Shaping a nanobody against a Flavobacterium DUF306 protein

The nanobody covers a patch of strands and adjoining loops on its target, a DUF306 domain-containing protein from Flavobacterium. This surface mixes small polar side chains with lysines, a methionine and aromatic rings. All structures and binding effects described here are predictions from computed models of the interface, not measurements.

The target sequence, possibly a single domain of the protein: MKKILGIIAVAAFVTGCGSTKGDTPQQMLTTSTWELQSIQGKKATMEDFANGMPYVNFAADYKINGKGGCNNFSGSYNLNEEGGINISRLVSTKMYCDGVRENDFLQLLETSDAVDVDKDKITLLKQTKEVLVLVPKK

The starting nanobody: QVQLVQSGGGLVQAGGSLRLSCAASVRLSSFLNMGWYRQAPGKQRELVADINDDGNTSYADSGKGRFTISRDNAKNTVYLQMNRLKPEDTAVYYCHAVKINFIISEAWGQGTQVTVSS

The two are predicted to dock like this:
Amino acid sequence: MKKILGIIAVAAFVTGCGSTKGDTPQQMLTTSTWELQSIQGKKATMEDFANGMPYVNFAADYKINGKGGCNNFSGSYNLNEEGGINISRLVSTKMYCDGVRENDFLQLLETSDAVDVDKDKITLLKQTKEVLVLVPKK
Amino acid sequence: QVQLVQSGGGLVQAGGSLRLSCAASVRLSSFLNMGWYRQAPGKQRELVADINDDGNTSYADSGKGRFTISRDNAKNTVYLQMNRLKPEDTAVYYCHAVKINFIISEAWGQGTQVTVSS
Repeated sequence: MKKILGIIAVAAFVTGCGSTKGDTPQQMLTTSTWELQSIQGKKATMEDFANGMPYVNFAADYKINGKGGCNNFSGSYNLNEEGGINISRLVSTKMYCDGVRENDFLQLLETSDAVDVDKDKITLLKQTKEVLVLVPKK
Repeated sequence: QVQLVQSGGGLVQAGGSLRLSCAASVRLSSFLNMGWYRQAPGKQRELVADINDDGNTSYADSGKGRFTISRDNAKNTVYLQMNRLKPEDTAVYYCHAVKINFIISEAWGQGTQVTVSS
């Protein structure tokens, strides 16, 4: 006699999220330009980003681009079905903009290992810790 | 292909002024960064000034307070206004433009000689 225990808890979590639009995580990423809202758990301010808030575009061909606060950047990303993300090969223009936290933003972006995608925001994480929250740019 | 055509160099006495111009063969809005570099004999090319698509500017210490970069999208041209020139400013000046979208593209002007006599 065999006990069949194995699957119940996982299935319950999947059905608990009942709201589906049929979009994959990548499809959701590509629908918007994503503007920085918070960095390392704190609201991003114009004091830290006086030359403009950072933003990111994710392309369907796994390219990424945007602005880090002062400079434009480009690179690549990979995304798995579980929300694992790898952003790599970032290159940027090299204008110096005093006091802008651009290097912090780009480094956190490149070192993120997971993304939680929602209709109204994306959250980038490193080792389960929130590092960036971005929202659709108007 | 993108071409950057420079003008406005020449010989000037110390304390004088020059305005360098750089006209693009495509609309300036196609470039996210534009700038001016210079190279004196026996030295490496160095940044003088740059300006991004938002109009933010940055200046190297050697020209700060004396040099002004600007871009005029209507005239498709970027300028470097150089005031209070010194013999140390003698160099070939190069216009530079960068477009970064999903692919990095850049262009350089052919250079213009600036000579500042004492």

Residues are numbered sequentially along each chain, not by an antibody scheme. At the start, the binder's CDR1 loop rests on target Asn72 and Thr93, CDR2 reaches target Lys67, Met95 and Tyr96, and CDR3 lies across target Lys63, Ser74 and Val91 to Thr93. Each variant is made from the best design so far, called the reference, and compared with it. Substitutions are always in the binder.

The first variant has tyrosine in place of Leu32, which touches target Asn72, and glycine in place of Asn56, which touches target Asn51. Predicted affinity is far lower. No reliable binding pose emerges, so added bulk in CDR1 and a more flexible CDR2 both remain possible causes.

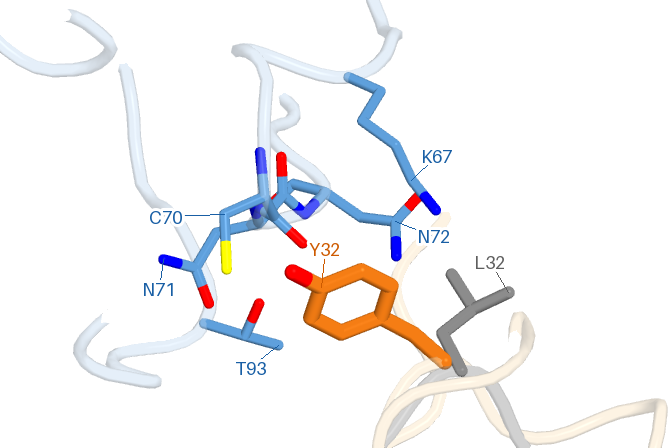
Tyrosine (orange) in place of Leu32 (gray), overlaid on the reference pose near target Asn71, Asn72 and Thr93 (blue). Each close-up shows one of several predicted models, with close polar atoms joined by dashes; a bond that most other predictions lack is treated as absent in the text.

Next comes leucine in place of Ser58, a CDR2 residue that hydrogen-bonds to the backbone of target Tyr96. The modelled interface deteriorates sharply, and the nanobody's placement becomes uncertain. Leucine's side chain cannot form that bond and presumably offers too little in exchange.

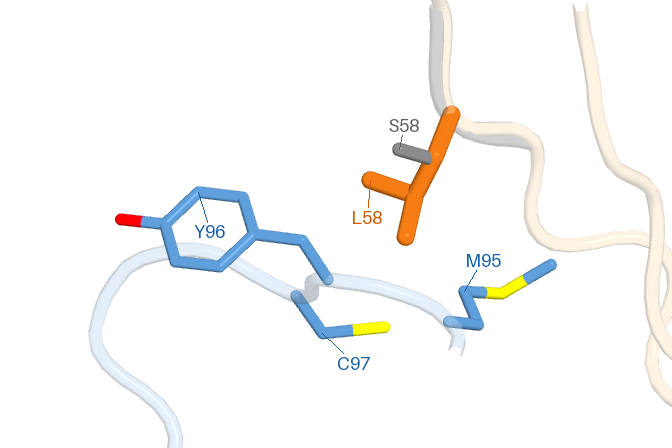
Leucine in place of Ser58, overlaid on the reference pose beside target Met95, Tyr96 and Cys97.

Another variant combines glutamate in place of Asn52 with aspartate in place of Ser58. The asparagine bonds to the backbone of target Cys70 and leans on target Met95, while the serine bonds to target Tyr96. The pair comes out far behind in the prediction, without a dependable pose. Negative charges may sit poorly near backbone carbonyls, especially in an already acidic loop, but neither substitution can be singled out.

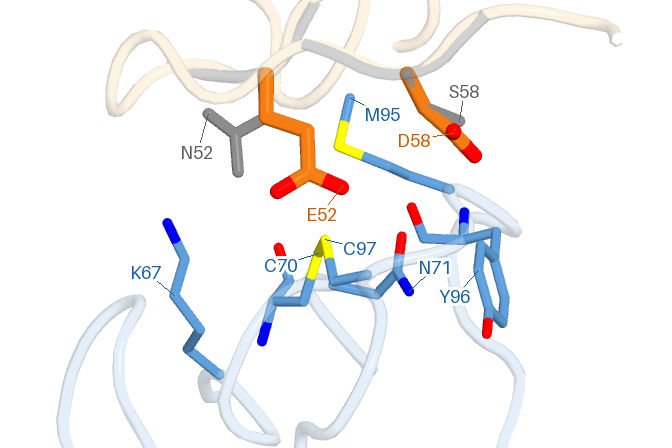
Glutamate in place of Asn52 and aspartate in place of Ser58, overlaid on the reference pose near target Cys70, Met95 and Tyr96.

Binder Asp50, also in CDR2, lies against target Met95. With tyrosine in place of Asp50, predicted affinity is lower. Aromatic rings often pair well with methionine, but the model is too uncertain to show why this one does not help.

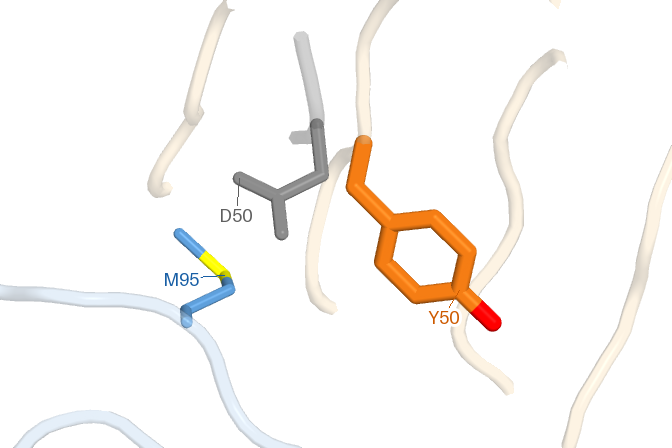
Tyrosine in place of Asp50, beside target Met95.

Isoleucine in place of Asp50 brings a branched aliphatic group to the same contact with target Met95. This variant falls far behind in the prediction and has no settled pose. Taken with the tyrosine result, this suggests that aspartate's small size or polarity matters more here than added hydrophobic surface.

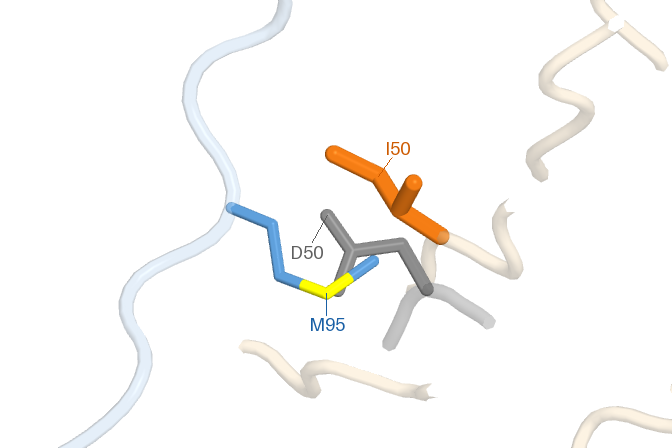
Isoleucine in place of Asp50, beside target Met95.

Now consider tyrosine in place of Asp54, a CDR2 residue that forms a salt bridge with target Lys67. The modelled interface deteriorates greatly. No trustworthy pose remains, and the likely reason is that neutral tyrosine cannot replace the charge pairing.

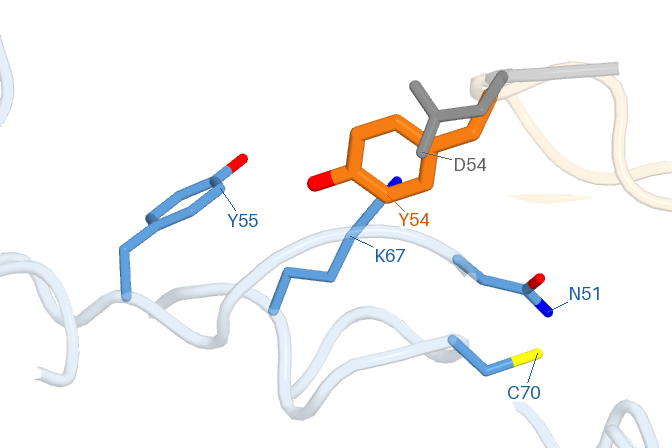
Tyrosine in place of Asp54, overlaid on the reference pose near target Asn51, Tyr55 and Lys67.

In CDR3, Val98 rests against target Thr93. With glutamate in place of Val98, predicted affinity is higher. Glutamate keeps that contact and adds a hydrogen bond to the backbone of target Lys94, which plausibly explains the gain, since valine has no polar tip to offer. Glu98 becomes part of the reference.

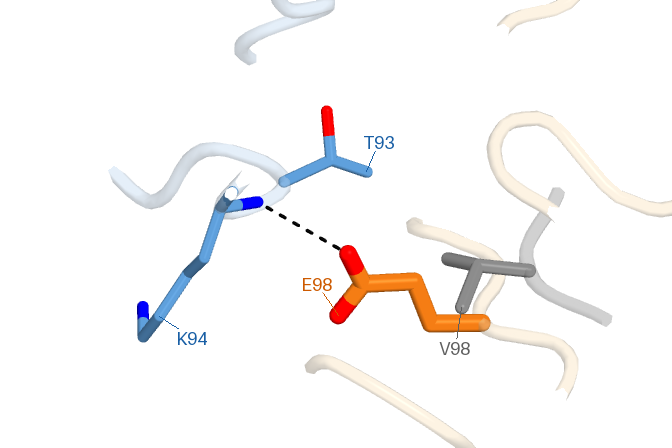
Glutamate in place of Val98, with target Thr93 and Lys94.

Leucine in place of Asn52 changes the residue that meets target Met95 and the backbone of target Cys70. The variant comes out far behind in the prediction and cannot be placed reliably. Leucine is roughly asparagine's size, so the missing amide and its hydrogen bond are the likely cause.

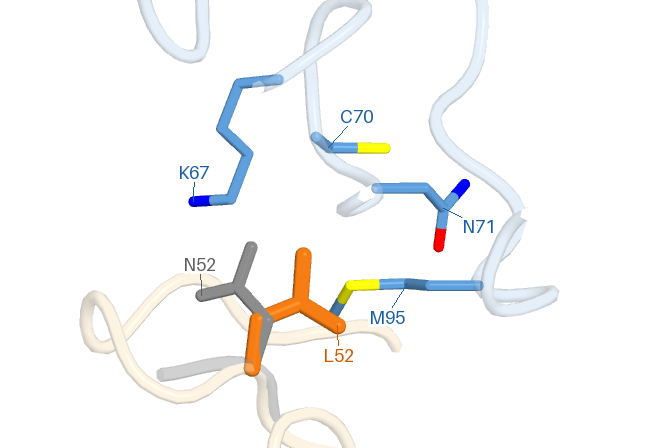
Leucine in place of Asn52, overlaid on the reference pose near target Cys70, Asn71 and Met95.

The next variant carries threonine in place of Ser58 and proline in place of Ile100. In the current reference, the serine touches target Met95 and bonds to Tyr96, while the isoleucine spans target Asn72 to Ser74 and Val91 to Thr93. Predicted affinity is much lower, and the pose is unresolved. Proline may distort CDR3, although threonine's extra methyl group could also contribute.

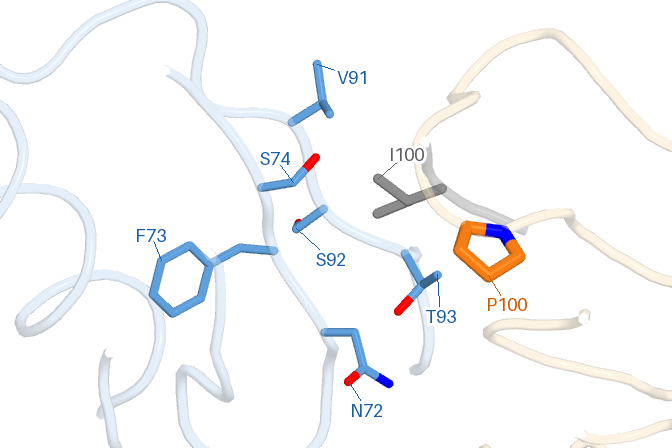
Proline in place of Ile100, overlaid on the reference pose against target Asn72 to Ser74 and Val91 to Thr93.

Tryptophan in place of Ser58 now accompanies tryptophan in place of Ile104. The serine contacts target Met95 and Tyr96, and the isoleucine, in CDR3, grazes target Ser92 and Lys94. The modelled interface improves, and both substitutions are carried forward. Trp58 lies against target Tyr96 and hydrogen-bonds to target Asp98, while Trp104 rests on target Lys94. Elsewhere, binder Asn33 gains a hydrogen bond to target Thr93, framework Leu47 meets target Tyr96, and the backbone of binder Phe102 bonds to target Ser74. An indole offers both a broad face and a hydrogen-bond donor, which may distinguish it from leucine at position 58, but the credit belongs to the pair.

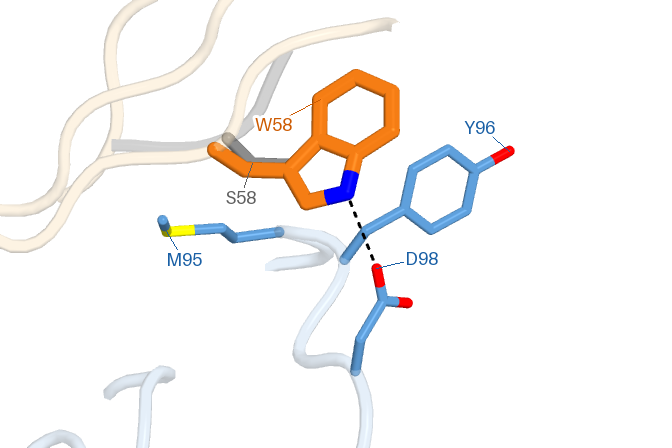
Tryptophan in place of Ser58, with target Met95, Tyr96 and Asp98.

In CDR1, Asn33 now hydrogen-bonds to target Asn71 and Thr93. Glycine in place of Asn33 leaves the design far behind in the prediction, with no clear binding orientation. Removing the amide probably costs an anchor and may also loosen the loop.

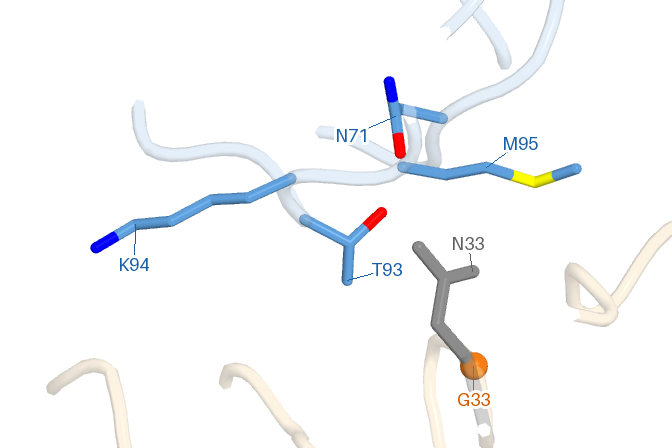
Glycine in place of Asn33, overlaid on the reference pose near target Asn71 and Thr93.

Valine in place of Leu32 is paired with glutamine in place of Trp104. The leucine touches target Asn72 and Thr93, and the tryptophan touches target Lys94. Predicted affinity is lower. Val32 keeps the same partners, whereas Gln104 only brushes target Ser92 and Lys94. This points toward lost packing at position 104, though neither change is tested alone.

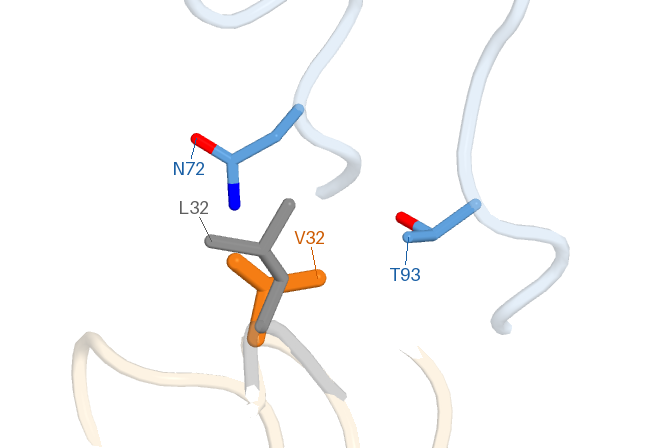
Valine in place of Leu32, with target Asn72 and Thr93.

Within CDR3, valine in place of Ile100 comes with tyrosine in place of Phe102. The isoleucine covers target Asn72 to Ser74, Val91 and Ser92. The phenylalanine lies on target Lys63, Ser74 and Gly75, with its backbone bonded to Ser74. This variant comes out ahead in the prediction and becomes the reference. Val100 sits against target Phe73 and Val91 to Thr93, while Tyr102 retains the old contacts and adds a hydrogen bond to target Asn65. The new hydroxyl is a plausible contributor, but so is the altered fit at position 100.

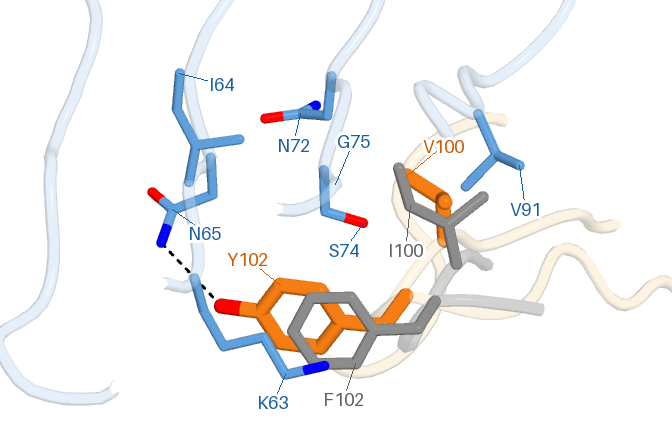
Valine in place of Ile100 and tyrosine in place of Phe102, with target Lys63, Asn65, Ser74 and Val91.

Take serine in place of Thr57, which skims target Met95, together with aspartate in place of Tyr102, which engages target Lys63, Asn65, Ser74 and Gly75. The modelled interface deteriorates severely. The pose shifts, neither new residue holds a consistent contact, and binder Glu98 no longer lies against target Lys94. Loss of the ring seems the likelier cause, given how little Thr57 touches, but the effects are not separated.

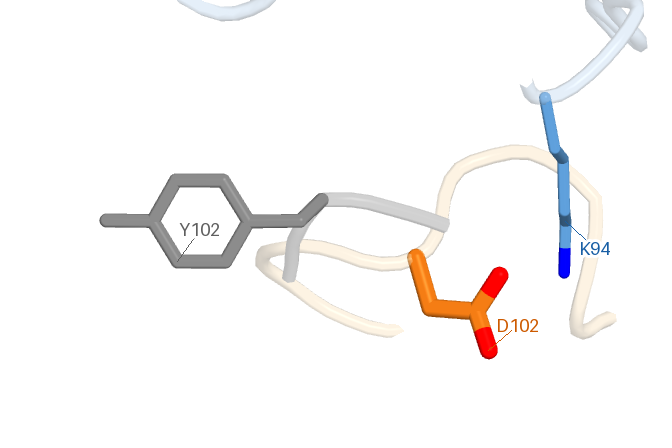
Aspartate in place of Tyr102, with the reference overlaid on the variant's pose and target Lys94 drawn.

Proline in place of Asn33 alters the CDR1 residue bonded to target Asn71 and Thr93. Predicted affinity is far lower, and no convincing pose is found. Like glycine, proline lacks the side-chain amide, which may be their shared problem.

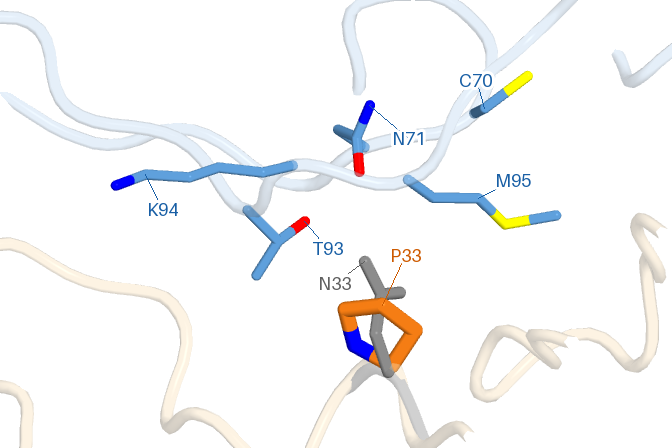
Proline in place of Asn33, overlaid on the reference pose near target Asn71, Thr93 and Met95.

Valine in place of Asn33 puts a branched side chain of similar size at the contact with target Asn71 and Thr93. It comes out far behind in the prediction. The nanobody adopts a different pose, in which Val33 scarcely reaches target Ser74 and Val91. With flexible, rigid and branched replacements all faring poorly, asparagine's hydrogen bonding is probably what matters.

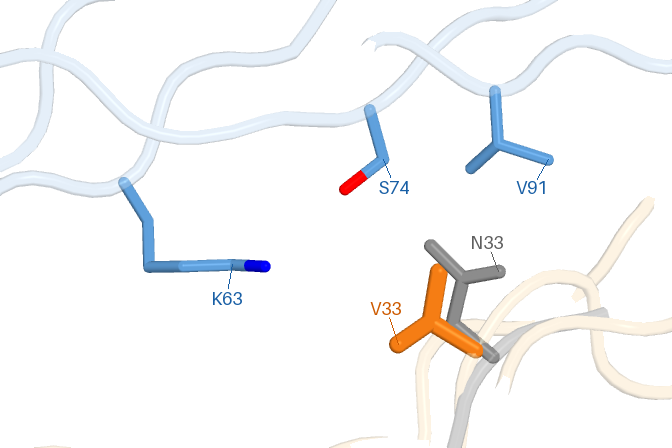
Valine in place of Asn33, with the reference overlaid on the variant's pose and target Lys63, Ser74 and Val91 drawn.

The best design overall carries Trp58, Glu98, Val100, Tyr102 and Trp104. It is far ahead of the start in the prediction, and its interface is modelled with confidence. Its sequence: QVQLVQSGGGLVQAGGSLRLSCAASVRLSSFLNMGWYRQAPGKQRELVADINDDGNTWYADSGKGRFTISRDNAKNTVYLQMNRLKPEDTAVYYCHAEKVNYIWSEAWGQGTQVTVSS

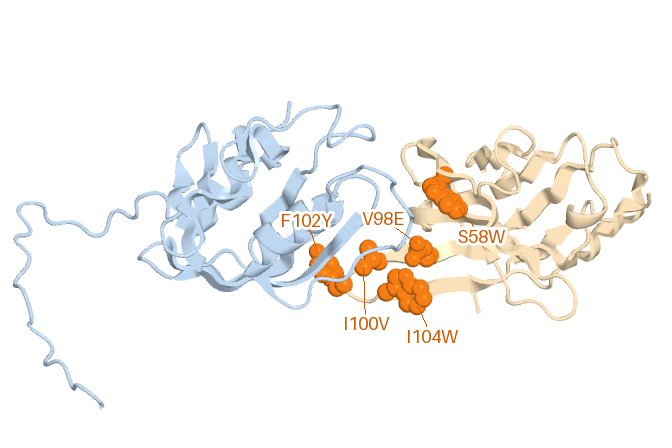
The final complex, with the target pale blue, the binder pale orange and the side chains that differ from the start as orange spheres.

Against this target, the predictions favor polar anchors combined with aromatic packing. They favor asparagine at binder position 33 for target Asn71 and Thr93, and at 52 for the backbone of target Cys70. Aspartate is preferred at 50, beside target Met95, and at 54, where it joins binder Asp53 in pairing with target Lys67. Glutamate at 98 reaches the backbone of target Lys94. On the evidence of paired substitutions, the predictions also favor tryptophans at 58 and 104 against target Tyr96 and Lys94, a compact aliphatic residue at 100, and tyrosine at 102 near target Asn65. They argue against trading the polar anchors for hydrophobic side chains and, less certainly, against proline at 100 or smaller polar residues in place of the CDR3 rings.